The starting design was a 125-residue nanobody directed at an AAA ATPase AAA+ lid domain-containing protein from Euteleostomi. Neither it nor any variant was made or assayed, so all structures and binding outcomes are computed predictions.

Target sequence: MGQREQILKLILENESVDHSVNLVDVSRETDGFSGSDLREMCRDAALLCVRDFVHAQNDSPTEDFIRPIHQSDLQKAVGKMKKSKMAGGHGGLLHAALD

Starting design: QVQLVESGGGVVQPGRSLRLSCAASGSISSIYRMGWYRQAPGKQRELVASINTGTGRTNYADSVKGRFTISRDNSKNTMYLQMNSLKPEDTAVYYCYAQAIIFLGIFRAKAKLYWGQGTQVTVSS

The predicted pose of the binder on its target:
């Protein structure tokens, strides 16, 4: 539990993260997650920020920074990872790819 | 790095058509939007048309709607601007642009903007 919190802090150390993010809560919700699971989860959360930026309607070509990761991004990524793990290994992976 | 090369500009009479091309090379997989700006002498640069490379959604300036069409070919490395019913007020240097996502760390990202050198379009009698 505390170990997962420390892993999350290390993964996100150099990333743009909103100050309201509570990694204790995230670690509590990720029981049984490996370090690689936590890295993939954080990657998925960061990609939501990129997706939001890319899909935003904006006519003007500007150079902007992508918004920081928020708690909701991490919560969605936790949910996605839990869903993948409960789908059960290899058979579920094939059906998820049809998404 | 993304490189953009425009072609297809020229001198034409009013009512005629031109097709501009913009070839992209380099790190093109991170491009999420491409488009055209134009700048007439003494005027500010203005958006003409854009296309989202993922969704295919297009956007046009009001002054060109119904006359200009932006598209990409099936290779997705070249963007086109078909310009029909050209008017003297369309006279400008036309610039291709691309917006791409670049990563500054493992996950941290920003948008970067690339411009072509421009191609002259002149519509006159």
């Amino acid at each position: 539990m505390g170990q997962r919190e420390q892993i999350l802090k290390l993964i996100l150390e150099n990333e743009s993260v909103d100050h309201s993010v509570n990694l204790v809560d995230v670690s509590r919700e990720t029981d049984g997650f490996s370090g690689s699971d936590l890295r993939e989860m954080c990657r998925d959360a960061a990609l939501l920020c990129v997706r939001d930026f890319v899909h935003a309607q904006n006519d003007s070509p500007t150079e902007d920074f992508i918004r920081p990761i928020h708690q909701s991004d991490l919560q969605k990524a936790v949910g996605k990872m839990k869903k993948s793990k409960m789908a059960g290994g290899h058979g579920g992976l094939l059906h998820a790819a049809l998404d | 790095q993304v490189q953009l090369v425009e072609s297809g500009g020229g001198v034409v009479q009013p009512g005629r058509s031109l097709r501009l091309s913009c070839a992209a090379s380099g790190s093109i997989s991170s491009i999420y939007r491409m488009g055209w700006y134009r700048q007439a002498p003494g005027k500010q640069r203005e958006l003409v048309a854009s296309i989202n490379t993922g969704t295919g959604r297009t956007n046009y300036a009001d002054s060109v709607k119904g006359r200009f069409t932006i598209s990409r070919d099936n290779s997705k490395n070249t963007m086109y601007l078909q310009m029909n019913s050209l008017k003297p007020e369309d006279t400008a240097v036309y610039y291709c642009y691309a917006q791409a996502i670049i990563f500054l760390g493992i996950f941290r990202a920003k948008a970067k903007l690339y411009w072509g050198q421009g191609t002259q379009v002149t519509v006159s009698s």

Residues are numbered sequentially along each chain, not by an antibody scheme. The binder's CDR3 lay across the target's helices, with Phe107 against Ile11, Cys42, Arg43 and Ala46, and Ile101 against Val50, Phe53 and Val54. Further along CDR3, Ala109, Ala111 and Leu113 made backbone hydrogen bonds to the target loop at Ile66, Asp64 and Glu63. CDR1, CDR2 and the framework met the target between Phe53 and Pro61. Each trial was compared with the best design up to that point, called the reference.

## Trial 1: L113E

The binder's Leu113, in CDR3, rested against target Pro61 and Glu63 and hydrogen-bonded through its backbone to Glu63. With L113E, the binder was expected to bind far less tightly. No reliable placement was found, and the mutation was discarded. Glutamate probably removed nonpolar cover from the proline while bringing negative charge to an already acidic loop.

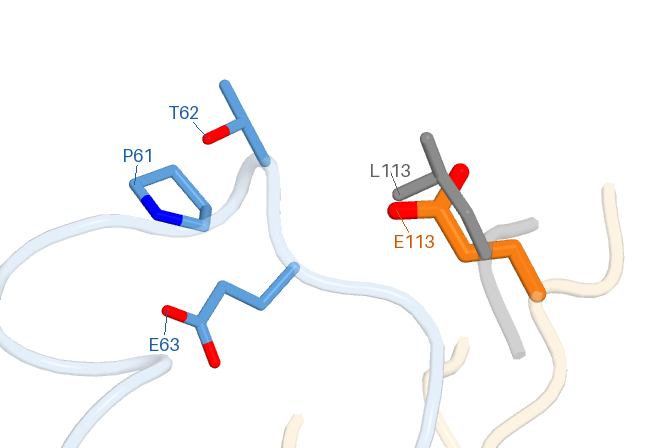
L113E beside target Pro61, Thr62 and Glu63, with the old side chain in gray, the new one in orange and target residues in blue. These views use one predicted model apiece and draw its polar contacts as dashes; only those that persist from model to model count as bonds in the text.

## Trial 2: R33A/Y97Q

In the binder's CDR1, Arg33 hydrogen-bonded to the backbone of target Asn58, while Tyr97 in CDR3 lay against target Pro61. Introducing R33A/Y97Q gave no real shift in predicted binding, and the reference stood. Ala33 had no persistent contact, Gln97 only grazed Pro61, and several nearby interactions disappeared, although binder Tyr32 reached target Gln57. The contacts do not explain why these losses cost so little.

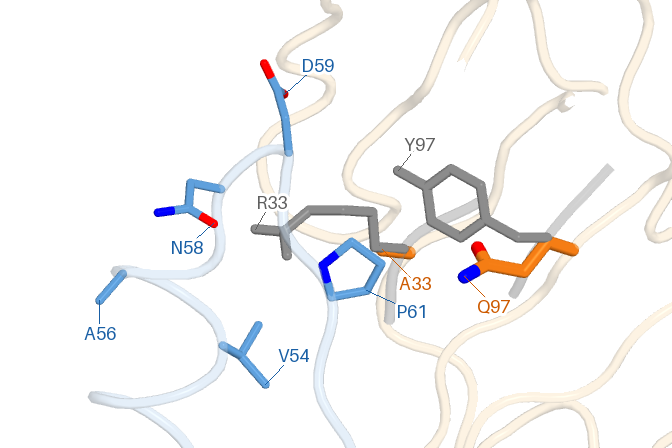
R33A/Y97Q with target Val54, Asn58, Asp59 and Pro61.

## Trial 3: N59H

The binder's Asn59, in CDR2, formed a hydrogen bond with target Asp59. N59H had essentially no effect on predicted binding and was not retained. Histidine leaned against the aspartate without bonding to it, suggesting that the original bond contributed little or that the new contact compensated.

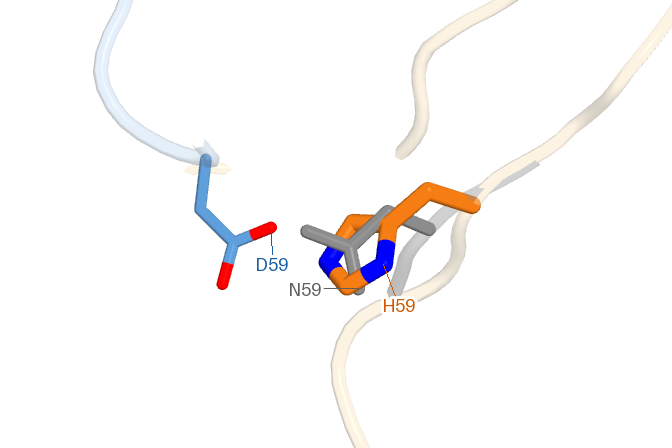
N59H next to target Asp59.

## Trial 4: Q99N

Gln99, in the binder's CDR3, touched target Pro61 and hydrogen-bonded to the backbone of Thr62. Judged against the reference, the Q99N variant's predicted hold was firmer, and it became the new reference. Asn99 kept the Thr62 bond, while binder Arg33 gained one to the backbone of target Ser60 and binder Phe107 reached target Leu12. The shorter amide may have let the target loop settle closer.

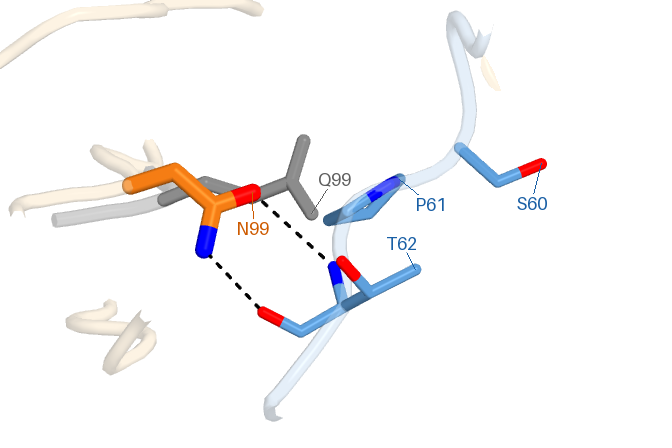
Q99N beside target Ser60, Pro61 and Thr62.

## Trial 5: R57Q/L113R

The binder's Arg57, in CDR2, formed a salt bridge with target Asp59, and its Leu113 covered target Pro61 and Glu63. With R57Q/L113R, the binder was expected to bind less tightly. The variant could not be positioned with confidence and was dropped. Either removing the salt bridge or placing a charge over Pro61 could have been responsible.

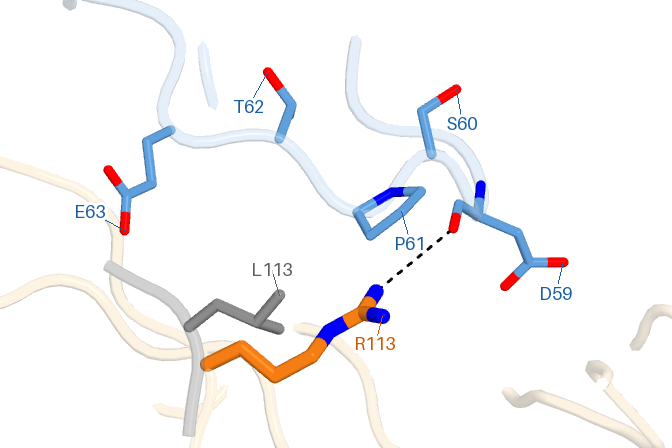
The L113R mutation with the target loop from Asp59 to Glu63.

## Trial 6: I101L

Ile101, in the binder's CDR3, sat on the hydrophobic patch formed by target Val50, Phe53 and Val54. Introducing I101L brought a decline in predicted binding, so isoleucine stayed. Leucine kept Phe53 and reached Ile66 but left both valines, while binder Ala111 gained contact with target Thr62 and Glu63. Since the two side chains are isomers, shape probably mattered, with branching nearer the backbone suiting this patch better.

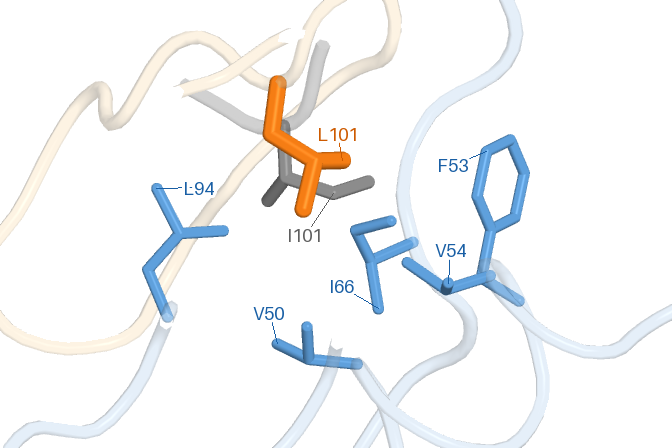
I101L among target Val50, Phe53, Val54 and Ile66.

## Trial 7: S50K

The binder's Ser50, in CDR2, only brushed target Asp59. S50K severely impaired predicted binding, leaving no dependable model of the complex, and was rejected. Although lysine could in principle pair with the aspartate, there was probably too little room for its long side chain.

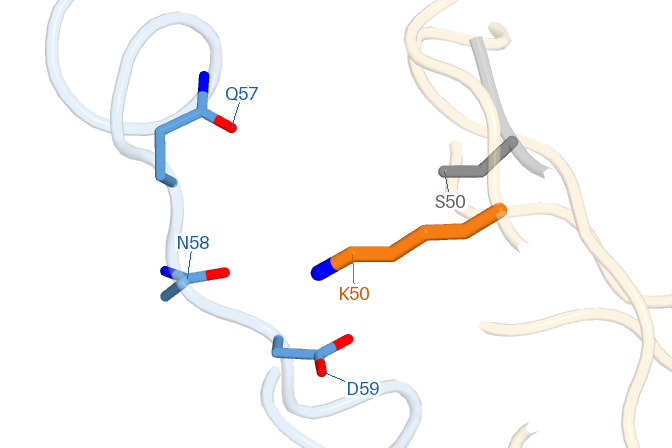
S50K near target Gln57, Asn58 and Asp59.

## Trial 8: R108T/L113V

In CDR3, the binder's Arg108 bonded through its backbone to target Glu15, and Leu113 still lay on target Pro61 and Glu63. Relative to the reference, the R108T/L113V variant's computed grip was firmer, and both mutations were carried forward.

Thr108 kept the backbone bond and added hydrogen bonds to Glu15 and the backbone of target Ser16. Val113 preserved the leucine's contacts and added Thr62. Binder Trp115 also reached Pro61, though Ile101 lost target Phe53. A short hydroxyl-bearing residue and a compact hydrophobic one both plausibly fitted their loops, but their contributions were not separated.

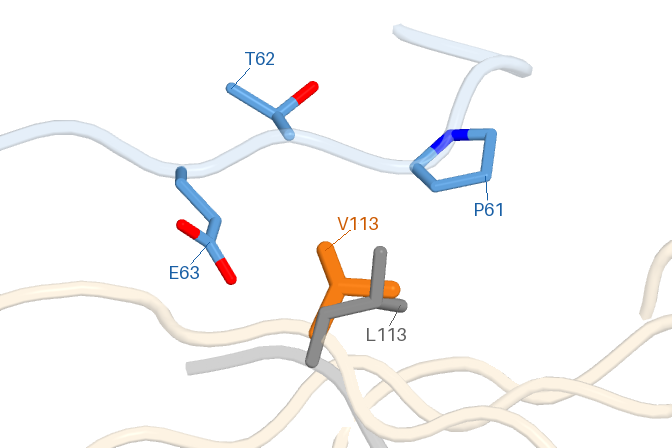
The L113V mutation against target Pro61, Thr62 and Glu63.

## Trial 9: Y32N/N99S

The binder's Tyr32, in CDR1, rested on target Phe53 and Val54, while Asn99 now touched target Pro61 as well as bonding to the Thr62 backbone. With Y32N/N99S, the binder was expected to bind much less tightly, and neither mutation was kept. Asn32 retained only Val54, and Ser99 left the loop and scarcely touched Phe53. Binder Arg33 switched its backbone partner from target Ser60 to Ala56. Both replacements may have been too short to reach their former partners.

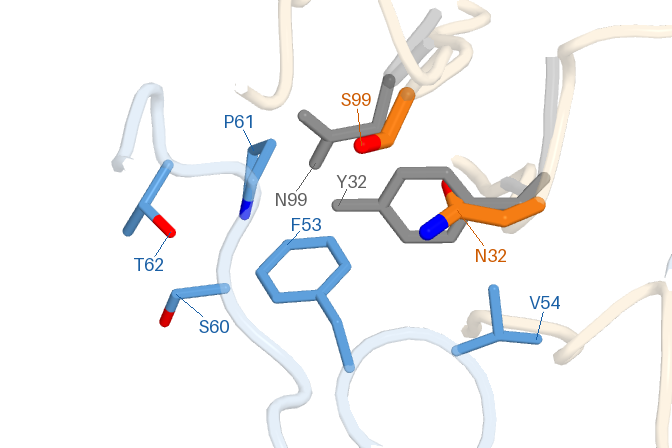
Y32N/N99S with target Phe53, Val54, Pro61 and Thr62.

## Trial 10: S50A/V113N

Binder Ser50 made marginal contact with target Asp59, whereas Val113 spanned target Pro61, Thr62 and Glu63. Introducing S50A/V113N produced a steep decline in predicted binding, leaving the reference unchanged. Ala50 had no lasting contact, and Asn113 held only Glu63. Binder Tyr32 also lost target Phe53, and Arg33 its bond to Ser60. A need for nonpolar cover over Pro61 would fit every variant at position 113, although a cost from S50A could not be excluded.

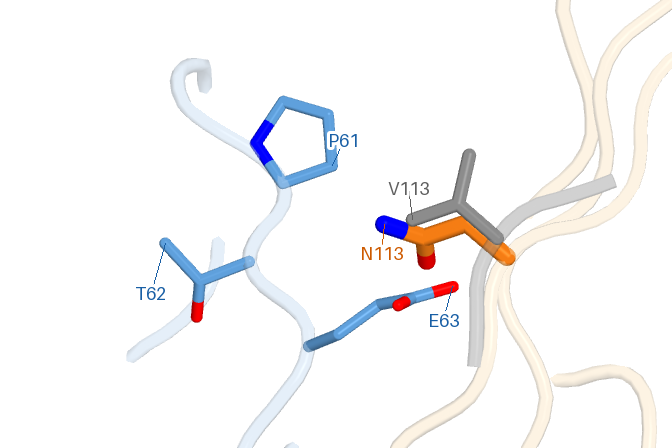
The V113N mutation beside target Pro61, Thr62 and Glu63.

## Trial 11: I106P

Ile106, in the binder's CDR3, made a backbone hydrogen bond to target Glu15. I106P improved predicted binding and was adopted. Proline, which has no backbone NH, gave up that bond and accepted one from target Arg43 through its carbonyl, while binder Phe107 lost target Leu12. The ring may have steadied the turn, though this exchange of contacts does not clearly explain the gain.

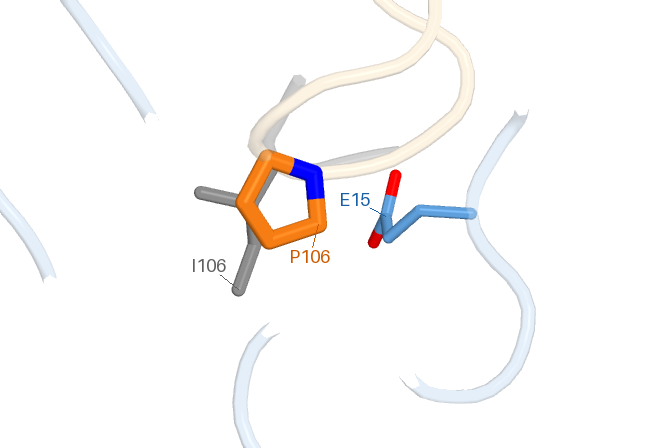
I106P next to target Glu15.

## Trial 12: Y32K/F103W

In the current reference, binder Tyr32 touched target Val54 and Gln57, and Phe103 in CDR3 touched only target Arg43. Against that design, the Y32K/F103W variant's predicted hold was firmer, making it the new reference.

Trp103 extended along the target helix over Arg43, Ala46, Leu47 and Val50, and Lys32 lay on Phe53 and Val54. Binder Arg33 gained interactions with target Phe53 and Thr62, while a few contacts elsewhere lapsed. The larger indole and the lysine's aliphatic stem could each have covered hydrophobic surface, so neither can be credited alone.

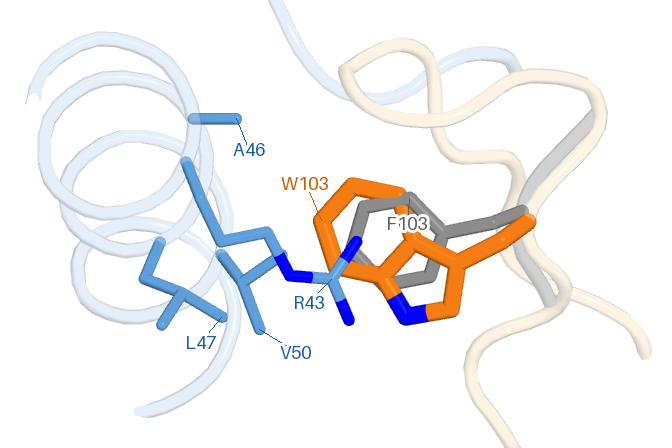
The F103W mutation along target Arg43, Ala46, Leu47 and Val50.

## Trial 13: F107D/A109G

The binder's Phe107 nestled among target Ile11, Leu12, Glu15, Cys42 and Arg43, and its Ala109 touched target Ile66 and paired with its backbone. With F107D/A109G, the binder was expected to bind far more weakly. No trustworthy arrangement emerged, and the pair was discarded. Aspartate would put a charge into a largely nonpolar site beside Glu15, and glycine could loosen the backbone pairing; either might have sufficed.

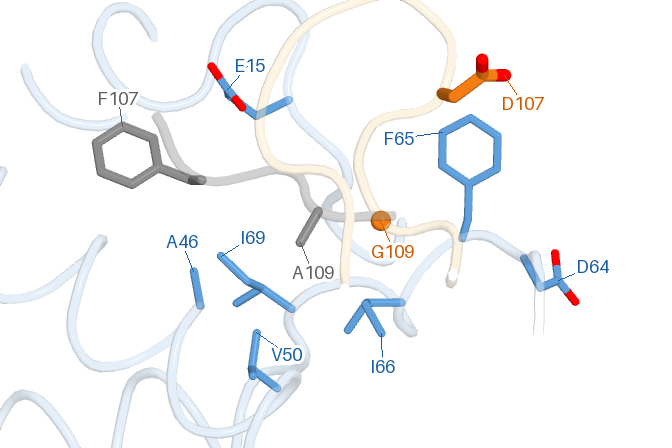
F107D/A109G laid onto the earlier design's pose, with target Glu15, Ala46, Phe65 and Ile66.

## Trial 14: R33F

Binder Arg33 now hydrogen-bonded to target Thr62 and the backbones of Phe53, Asn58 and Ser60, and formed a salt bridge with Asp59. Introducing R33F caused a large decline in predicted binding, so arginine remained. Phe33 merely rested on target Val54 and Gln57, and binder Asn52 and Arg57 lost their bonds to the target backbone. An aromatic ring could not replace this polar network and may also have crowded its neighbours. Alanine had been tolerated in trial 2, but it is small, and arginine was then less engaged.

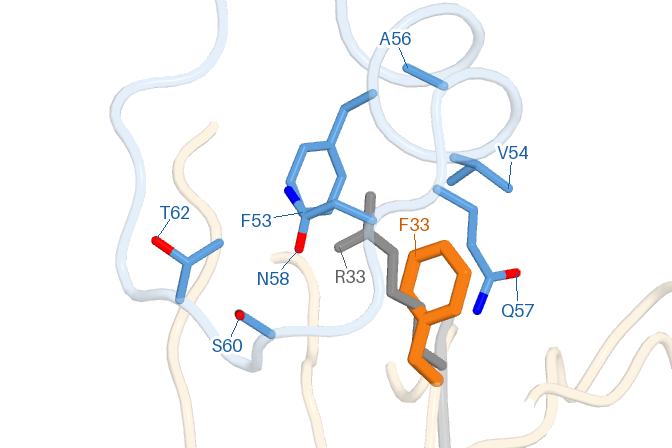
R33F with target Phe53, Val54, Gln57, Asn58, Ser60 and Thr62.

## Trial 15: P106R

The binder's Pro106 lay against target Glu15 and bonded through its backbone to Arg43. P106R left predicted binding about the same, and proline was kept. Arg106 restored the backbone bond to Glu15 in place of that to Arg43, while binder Phe107 traded target Leu12 for Ala46. Proline was therefore not uniquely suitable, and the contacts leave unclear why isoleucine had fared less well.

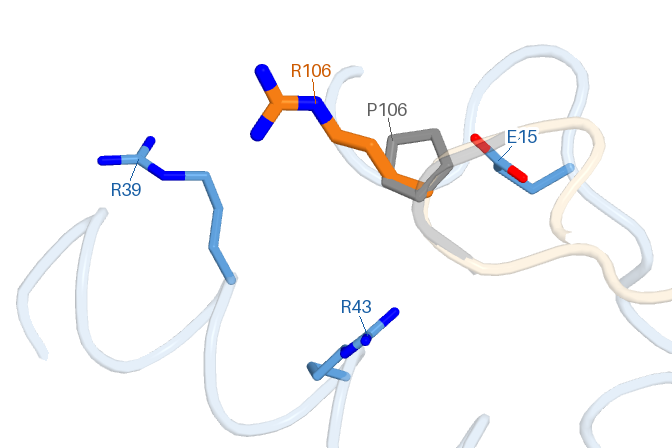
P106R near target Glu15, Arg39 and Arg43.

## Trial 16: R33K/N52H

Binder Arg33 held its network across the target loop, and Asn52 in CDR2 hydrogen-bonded to target Asp59 and the backbone of Val54. Compared with the reference, the R33K/N52H variant's modelled hold was looser, and it was set aside. Lys33 kept only the bond to the Asn58 backbone, His52 hardly reached Val54, and binder Arg57 lost both its salt bridge and its backbone bond to target Ala56. Lysine probably could not match the reach of arginine's several donors, though the bulkier histidine may have contributed.

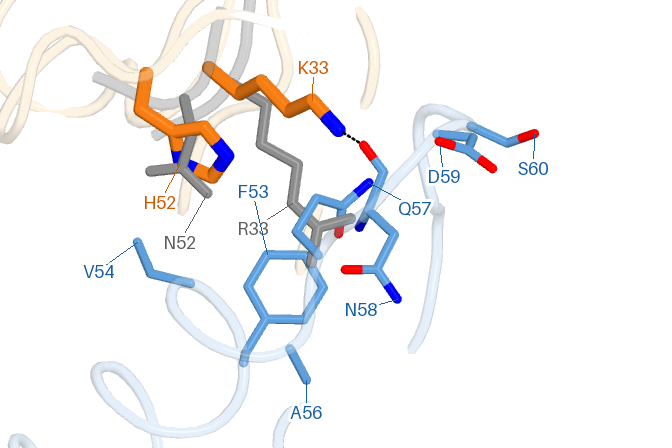
R33K/N52H with the target segment from Phe53 to Ser60.

## The resulting design

The best design overall came from trial 12 and carried Y32K/Q99N/F103W/I106P/R108T/L113V. It was predicted to bind far better than the starting nanobody, with a confidently modelled interface.

Final design: QVQLVESGGGVVQPGRSLRLSCAASGSISSIKRMGWYRQAPGKQRELVASINTGTGRTNYADSVKGRFTISRDNSKNTMYLQMNSLKPEDTAVYYCYANAIIWLGPFTAKAKVYWGQGTQVTVSS

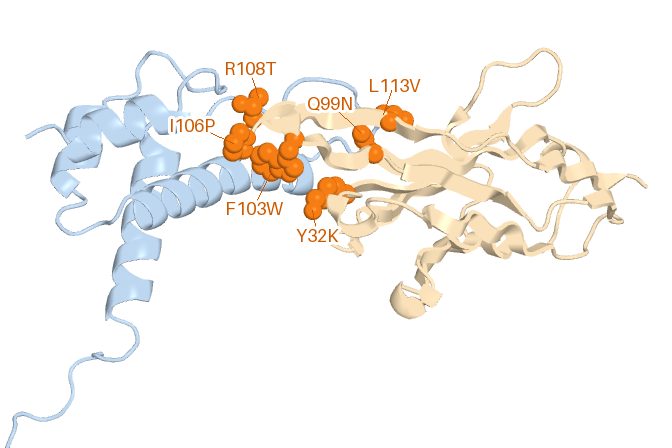
The final complex, with the target in pale blue, the binder in pale orange and the side chains that differ from the start as orange spheres.

On the target's helices, the predictions favored large or well-shaped hydrophobic residues from the binder: Phe107 among Ile11, Leu12 and Cys42, Trp103 along Arg43 to Val50, and Ile101 on Val50 and Phe53. Binder Lys32, introduced together with Trp103, covered target Phe53 and Val54 with its long side chain.

Along the target's loops, they favored precise hydrogen bonding. Binder Arg33, Asn52 and Arg57 converged on target Asp59 and the surrounding backbone, the short amide of Asn99 met Thr62, and Thr108 engaged Glu15 and Ser16. Binder residues 109, 111 and 113 secured the target's Glu63 to Ile66 stretch through their backbones, with a compact nonpolar side chain at 113 covering Pro61. Binder positions 59 and 106 allowed some latitude.

The clearest things to avoid in the binder, each predicted to weaken binding on its own, were glutamate at 113, lysine at 50, phenylalanine at 33 and leucine at 101. Paired mutations argued less decisively against other polar residues at 113, aspartate at 107, glycine at 109, shortening 32 and 99 together, and disturbing the polar group at 33, 52 and 57.